The target was a SIS domain-containing protein from Clostridioides difficile.

Target sequence: MFKLEEQKLKDLGAIITTNEIKQQPELWLETYEIYKSNKEKLSRFIDTISNNHGQFRVIFTGAGTSAYIGNSILPYLKNKNDIRKYIFEAIPTTDIVSNPYDYLKKDIPTLLISFARSGNSPESLAALNLGNKIVDNFYHLAITCNPEGELAKMTKNDENNYLLLMPSKSNDEALP

Starting minibinder sequence: DDDFSDEEEKELIEKIAKLFKYLKKDEGASDAELIELAAFIIIVAAFFGYKDDEEYLSDMKDILQSVIDYIKEN

The predicted pose of the binder on its target:
């Protein structure tokens, strides 16, 4: 018996092809295990930011299709969190890069959360560099499939940065 | 209580399905890309939405497995 309505599961399955579906079951289980193994550390990272500043921006960003991730869940996250502490926003990398001072405010503590499969998109790297340059209290969480990507390399070994590696798989298309 | 948690899961999955239909139809996203986006969405929702809730973490594993099992059978 499913915990989800059968029709909603059918709708999801109809969108995703059989070949890609068969290749992904281990990916989903690995994703859960990676989240479970990171949850204490990532919670401490986030709590440290909120303890340092009280209120801060949480900006979900990404290039290409990754730019839509944050927007899909903003209402859910706002409903589950104290919005006097967490100011959730979703801003694509192209908007940050094109108008950095419109989207990044020097005096407002900011956690940028970058979704990137490859972590090599020029816009993602530029947005991260602009955040570090413009915002006094800037923090970064990279969620990426590629430990060898430039985004991952830029996010390592820094107390203001957290790298969350997602499982990688065979890829039949260019990474964002 | 339990009814709110189940309804929130349904709403999240429905939001993912609507986004995937849009991305595939209007933005040309591949199926592999959509599967990875689902994993990204779910892990962020679990971390920021439920945080240290052991019941949610167990339910998220069951949700992921249920989606995988459903896809395998169809």
């Amino acid at each position: 018996m499913f915990k989800l309505e059968e029709q909603k599961l059918k709708d999801l399955g109809a969108i995703i092809t059989t070949n890609e579906i068969k290749q992904q079951p281990e990916l989903w289980l690995e994703t859960y295990e990676i989240y479970k193994s990171n949850k204490e550390k990532l919670s401490r990272f986030i709590d440290t930011i909120s303890n340092n500043h009280g209120q801060f921006r949480v900006i979900f960003t990404g290039a290409g299709t990754s730019a839509y991730i944050g927007n899909s869940i903003l209402p859910y996250l706002k409903n589950k969190n104290d919005i006097r502490k967490y100011i959730f926003e979703a801003i694509p990398t192209t908007d940050i890069v094109s108008n950095p001072y419109d989207y990044l405010k020097k005096d407002i503590p900011t956690l940028l959360i970058s979704f990137a499969r490859s972590g090599n998109s020029p816009e993602s790297l530029a947005a991260l560099n602009l955040g570090n340059k413009i915002v006094d209290n800037f923090y970064h969480l990279a969620i990426t499939c590629n430990p060898e990507g430039e985004l991952a390399k830029m996010t390592k070994n820094d107390e203001n940065n957290y790298l969350l590696l997602m499982p990688s798989k065979s890829n039949d298309e260019a990474l964002p | 209580d339990d009814d709110f948690s189940d309804e929130e899961e349904k709403e999240l999955i429905e939001k993912i399905a609507k986004l995937f239909k849009y991305l595939k139809k209007d933005e040309g996203a591949s199926d592999a890309e959509l599967i990875e986006l689902a994993a990204f969405i779910i892990i962020v929702a679990a971390f920021f939405g439920y945080k240290d809730d052991e019941e949610y973490l167990s339910d998220m594993k069951d949700i992921l497995q249920s989606v995988i099992d459903y896809i395998k059978e169809n």

All structures, and every verdict on whether a replacement strengthened, weakened or preserved binding, came from computation rather than measurement.

## Mutant 1: F47S, I68E

Introducing F47S and I68E into the starting binder was predicted to be damaging. Binder Phe47, on helix 2, had packed against target Tyr35 and Leu42, while Ile68, on helix 3, had grazed target Trp28. The mutant could not be placed reliably, so its contacts were unknown. Polar side chains probably suited these hydrophobic surfaces poorly, and the starting design remained the running best.

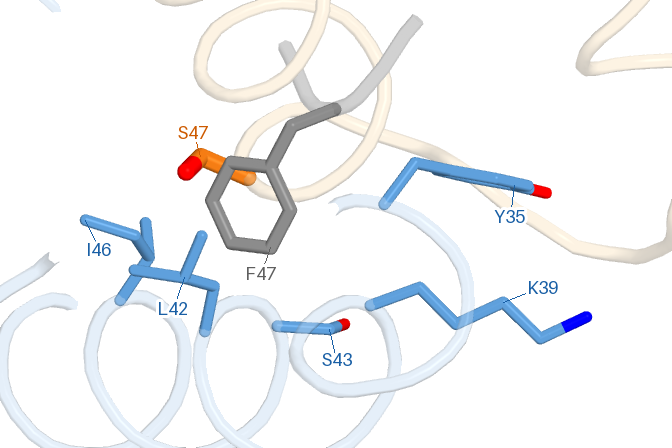
F47S near target Tyr35, Leu42 and Ile46, with the old side chain in gray, the new one in orange and target residues in blue. These views use one predicted model apiece and draw its polar contacts as dashes; the discussion ignores those that don't recur across predictions.

## Mutant 2: E8Y, F48V

Predicted binding was much weaker with E8Y and F48V. Binder Phe48, on helix 2, had nestled among target Ile46, Phe88 and Ile113 and made a backbone hydrogen bond to target Asn81. Glu8, on binder helix 1, had only brushed target Tyr76 and Lys80. No dependable arrangement emerged, but valine was plausibly too short to fill the space left by the aromatic ring.

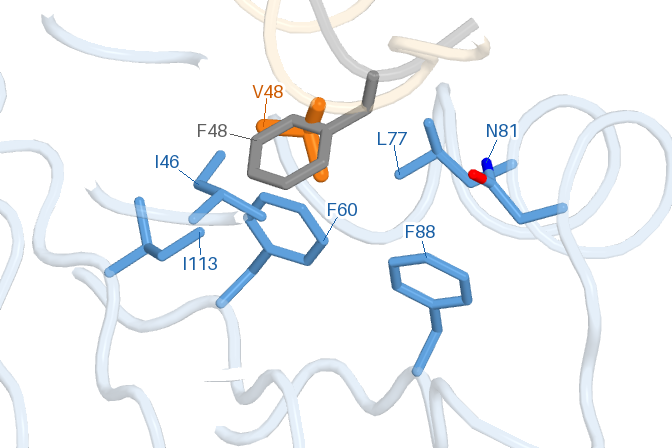
F48V with target Ile46, Asn81, Phe88 and Ile113.

## Mutant 3: I13V, L19A, D62R

Together, I13V, L19A and D62R were predicted to destabilize the complex. Of the original binder residues, only Leu19 on helix 1 had held a steady contact, against target Tyr68. Alanine would cover less of that ring, although the other replacements might have disturbed the binder's own helices. The mutant's placement was too uncertain to tell.

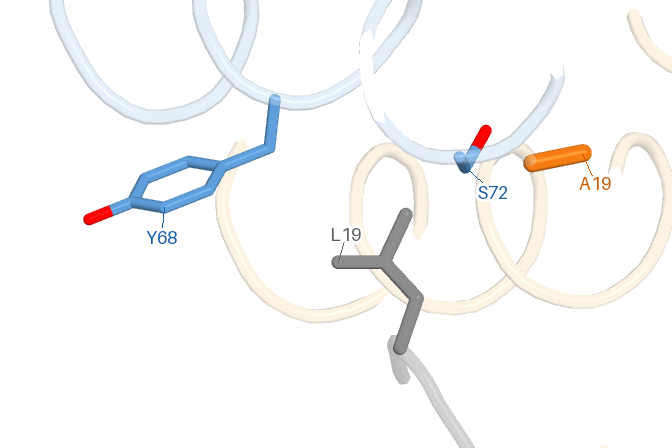
L19A laid onto the earlier design's pose, beside target Tyr68 and Ser72.

## Mutant 4: L23S, A45M, V67K

The predicted effect of L23S, A45M and V67K was strongly negative. Binder Leu23 had also rested on target Tyr68, and binder Ala45 on target Tyr76, whereas Val67 had no regular partner. Serine may have removed hydrophobic contact while methionine crowded a space suited to a methyl group, but there was no trustworthy model of the complex to confirm either idea.

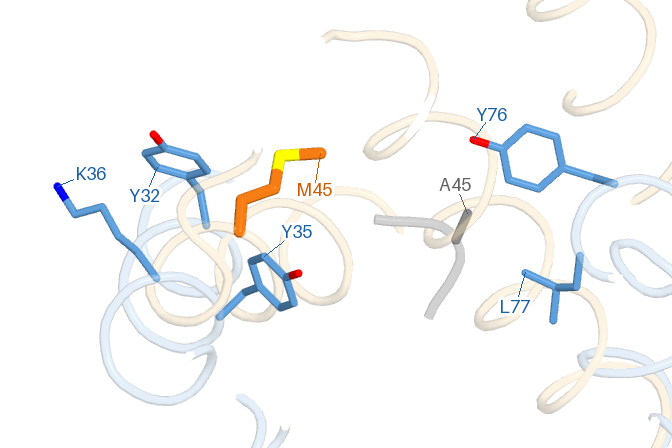
A45M superimposed on the earlier design's pose, near target Tyr35, Tyr76 and Leu77.

## Mutant 5: K15A, E36K

With K15A and E36K, predicted binding was weaker. Binder Glu36, on helix 2, had formed a salt bridge with target Arg117, while Lys15 had made no lasting contact. Although the mutant's position was unresolved, charge reversal offered a likely explanation, since lysine would face a positive arginine where glutamate had been attracted to it.

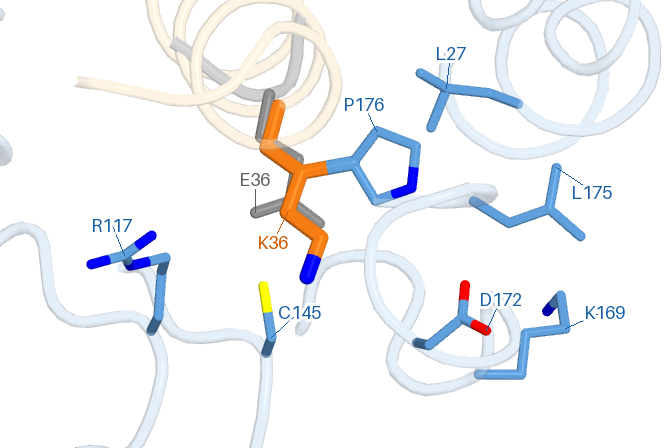
E36K with target Arg117, Cys145 and Lys169.

## Mutant 6: L19Q, K21Q, I35L

The replacements L19Q, K21Q and I35L were predicted to be tolerated but brought no gain, and were not kept. Binder Gln19 still lay against target Tyr68, Leu35 preserved the packing on target Leu27 and Trp28, and position 21 stayed unengaged. Elsewhere, binder Phe48 picked up target Tyr86, and binder Glu33 lost its packing on target Arg117. Side chains of similar size apparently maintained the fit.

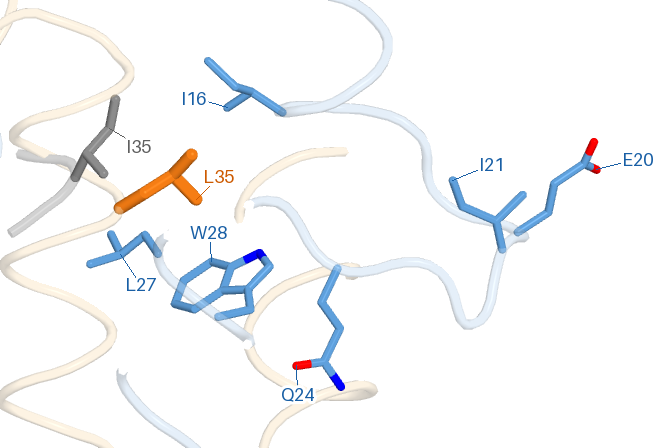
I35L beside target Gln24, Leu27 and Trp28.

## Mutant 7: E36D, F48M

Pairing E36D with F48M was predicted to be damaging. Aspartate kept the charge of binder Glu36 but had less reach toward target Arg117. Methionine kept the hydrophobicity of binder Phe48 but lacked the flat ring that had met target Ile46, Phe88 and Ile113. No reliable structure resulted, and either change in shape could have been responsible.

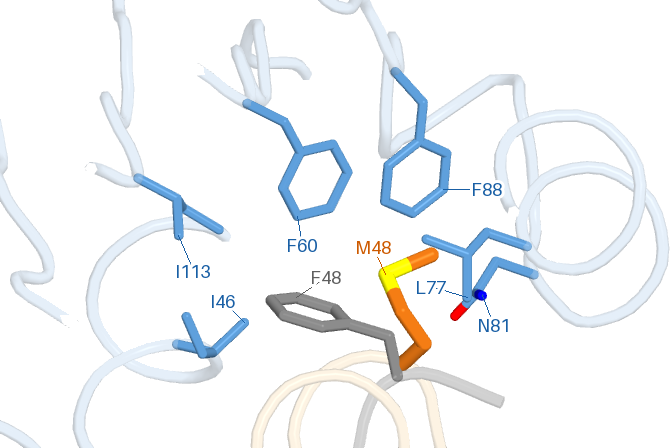
F48M laid onto the earlier design's pose, among target Ile46, Phe88 and Ile113.

## Mutant 8: F40I, F47Q

F40I and F47Q were predicted to destabilize the complex. Binder Phe40 had occupied a hydrophobic patch formed by target Ile69, Phe115, Ile143, Cys145 and Met166. Isoleucine, which branches close to the backbone, may have fitted it badly, and Gln47 would bring a polar amide toward target Tyr35 and Leu42. The new contacts could not be established.

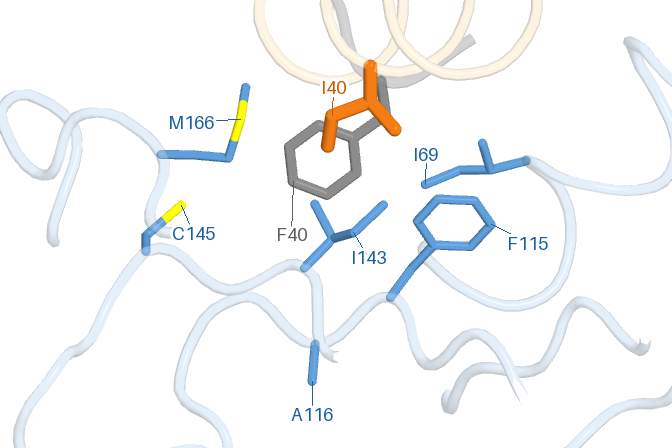
F40I among target Ile69, Phe115, Ile143, Cys145 and Met166.

## Mutant 9: K24Y, I35L

Predicted binding was essentially unchanged by K24Y and I35L. Binder position 24 made no persistent contact as either residue. Leu35 held on to target Trp28 but not Leu27, and the binder's Leu12 gained packing on target Ile73. Leucine again seemed an adequate substitute at position 35, but the starting design stayed the running best.

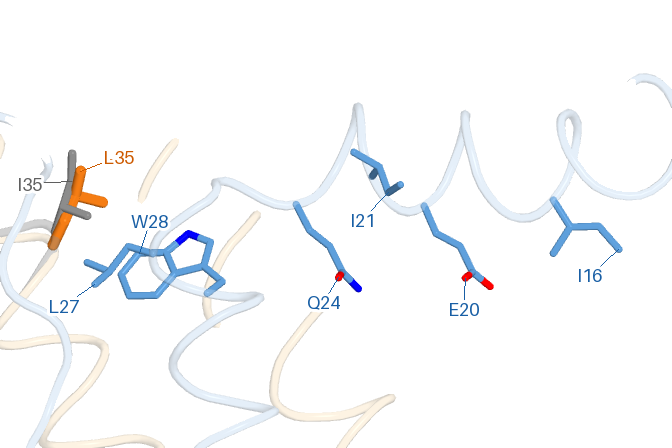
I35L with target Ile16, Leu27 and Trp28.

## Mutant 10: L23M, I41T

The combination of L23M and I41T had a negative predicted effect. Binder Ile41 had packed against target Ile69 and Ile73, aliphatic side chains that offer a threonine hydroxyl no hydrogen bond. That mismatch was a plausible cause, though Met23 might also have fitted target Tyr68 less well than leucine. The modelling did not settle on a binding mode.

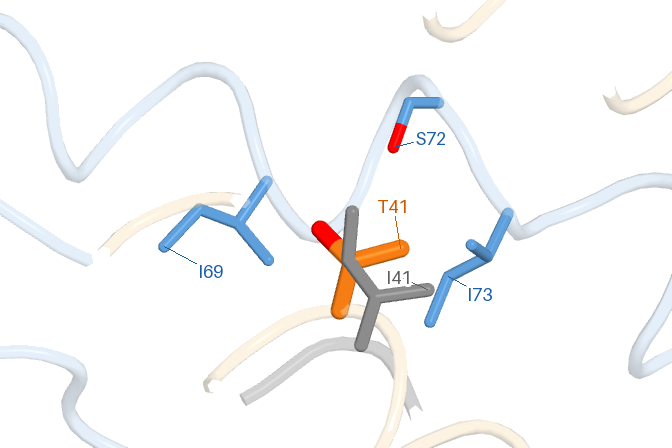
I41T facing target Ile69, Ser72 and Ile73.

## Mutant 11: F47I, Q65K, I68F

F47I, Q65K and I68F were predicted to be advantageous, and this mutant became the running best. Binder Ile47 retained the packing on target Tyr35 and Leu42, suggesting that a hydrophobic side chain sufficed there without a ring. Binder Phe68 packed against target Trp28, which isoleucine had hardly reached. Lys65 lightly touched target Ile15, and binder Glu8 gained a hydrogen bond to target Asn79. The new aromatic contact may have helped, but no replacement was tested alone.

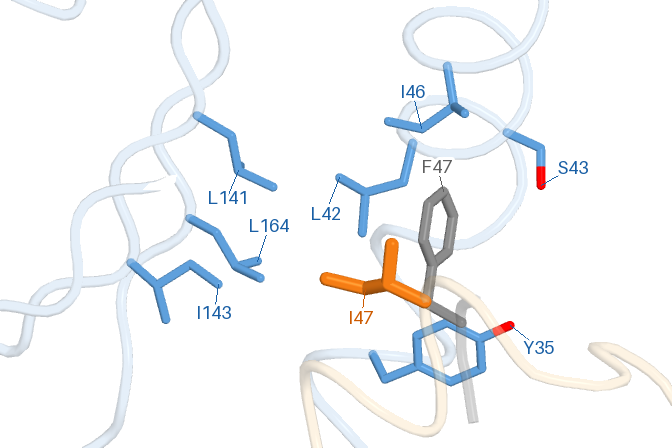
F47I near target Tyr35, Leu42 and Ile46.

## Mutant 12: E8A, L19F, E33Q

Adding E8A, L19F and E33Q to the new running best made predicted binding far weaker. Binder Ala8 touched target Asn79 without the former hydrogen bond, and Phe19 stayed on target Tyr68. The binder shifted: its Gln33 and Leu37 met target Leu175, while its Ile47 lost target Tyr35. The added packing apparently did not make up for what was disturbed, and the mutant was dropped.

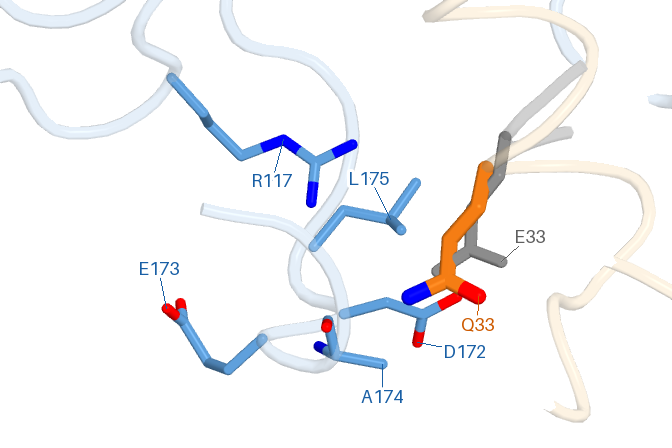
E33Q with target Arg117, Asp172 and Leu175.

## Mutant 13: K15R, A32D

K15R and A32D were predicted to stabilize the complex, and both were carried forward. In the running best, binder Lys15 had come to rest on target Ser72. Arginine kept that contact, reached target Pro75 and hydrogen bonded to the backbone of target Asn71 and Ser72, a task suited to its guanidinium group. Binder Asp32 just reached target Lys169, perhaps adding an attraction that alanine could not. The binder also moved, gaining a backbone hydrogen bond between its Asp3 and target Lys80 and packing between its Ile42 and target Thr31, so the benefit may have had several sources.

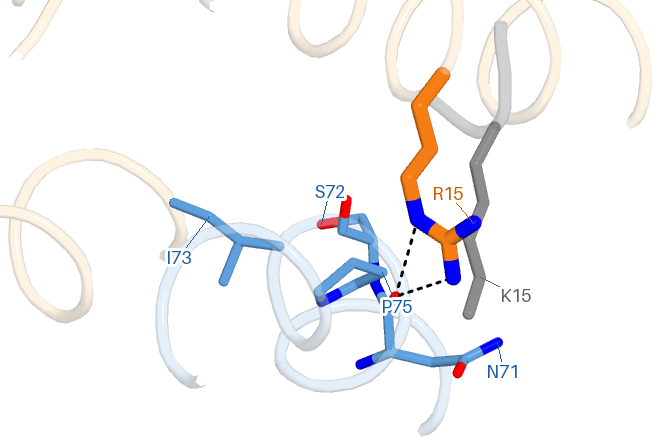
K15R beside target Asn71, Ser72 and Pro75.

## Mutant 14: A17L, F40M

The predicted effect of A17L and F40M was positive, making this the running best. Binder Met40 kept target Phe115, Ile143 and Met166 as partners and exchanged Ile69 and Cys145 for Arg117. Position 17 had no steady contact before or after. As the binder shifted, its Glu8, Leu23 and Glu33 gained packing on target Tyr76, Thr65 and Arg117, respectively. It lost the hydrogen bonds from Asp3 to target Lys80 and from Arg15 to target Asn71, along with packing of Phe4 on target Tyr76. Flexible methionine may have let helix 2 seat better, although Leu17 could have acted within the binder.

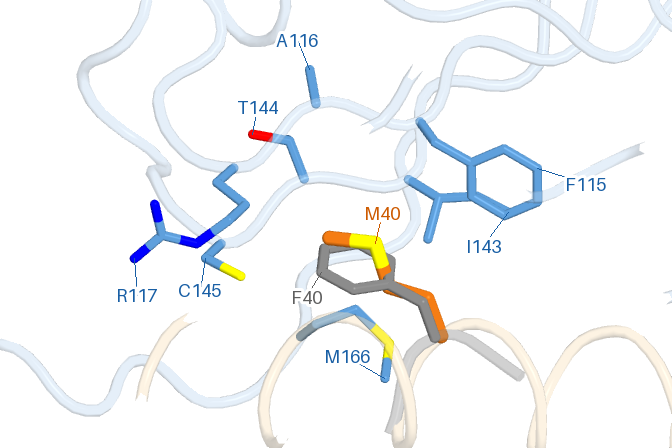
F40M among target Phe115, Arg117, Ile143 and Met166.

## Mutant 15: E33S, F48L, D53T

E33S, F48L and D53T were predicted to be severely damaging. The binder sat differently, without the salt bridges from Glu33 to target Arg117 and from Asp53 to target Lys39. Its Leu48 touched target Leu77, Lys80 and Asn81, but lost Ile46, Phe88 and Ile113 and the backbone hydrogen bond to Asn81. Lost charge pairing and poorer hydrophobic filling probably both contributed, and the replacements were discarded.

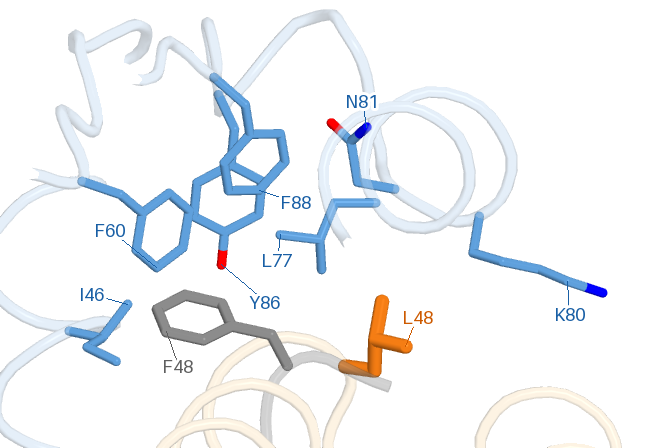
F48L with target Ile46, Leu77, Lys80, Asn81 and Phe88.

## Mutant 16: E27F, Y50A, Y70F

The predicted effect of E27F, Y50A and Y70F was roughly neutral, leaving the running best in place. Binder Phe27 packed against target Gly64, Thr65 and Tyr68, where glutamate had only skimmed Thr65. In the binder's loop, Ala50 gave up tyrosine's hydrogen bond and packing with target Asn81, while position 70 remained unengaged. The gain and the loss may have cancelled, or neither may have mattered much.

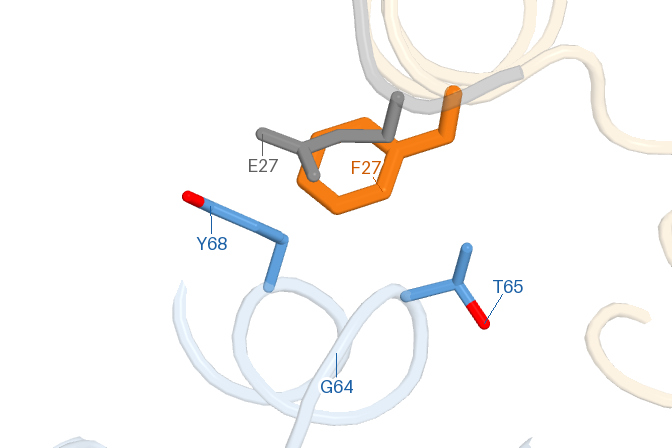
E27F beside target Gly64, Thr65 and Tyr68.

## The final design and what the predictions favored

The overall best was mutant 14, whose predicted binding was far stronger than that of the start and whose interface was modelled with confidence. It carried K15R, A17L, A32D, F40M, F47I, Q65K and I68F.

Final sequence: DDDFSDEEEKELIERILKLFKYLKKDEGASDDELIELAAMIIIVAAIFGYKDDEEYLSDMKDILKSVFDYIKEN

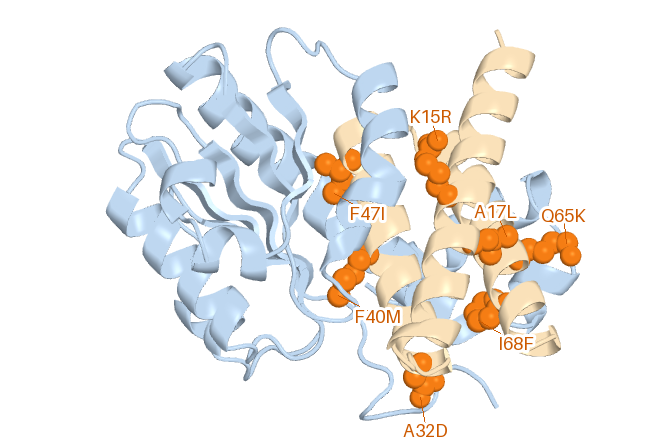
The whole final complex, with the target in pale blue, the binder in pale orange and side chains that differ from the start as orange spheres.

Because replacements always came in groups, preferences at individual positions were inferences. The predictions favored a hydrophobic face on binder helix 2: methionine at 40 against target Phe115, Ile143 and Met166, isoleucine at 41 against target Ile69 and Ile73, and a nonpolar residue such as isoleucine at 47 against target Leu42. Binder Val44 and the small Ala45 added to that face. Phenylalanine appeared especially suitable at 48, since every mutant that replaced it had weaker predicted binding.

Around this core, the favored binder offered acidic residues at 32, 33, 36 and 53 to the target's basic Lys169, Arg117 and Lys39. It also placed arginine at 15 by the backbone of target Ser72, and phenylalanine at 68, which finally rested on target Gln24. Leucine at 35 and glutamine at 19 were predicted to be tolerated. The predictions argued against polar residues at binder positions 41 and 47, extra bulk at 45, smaller side chains at 48, and shortening or reversing the charge of Glu36.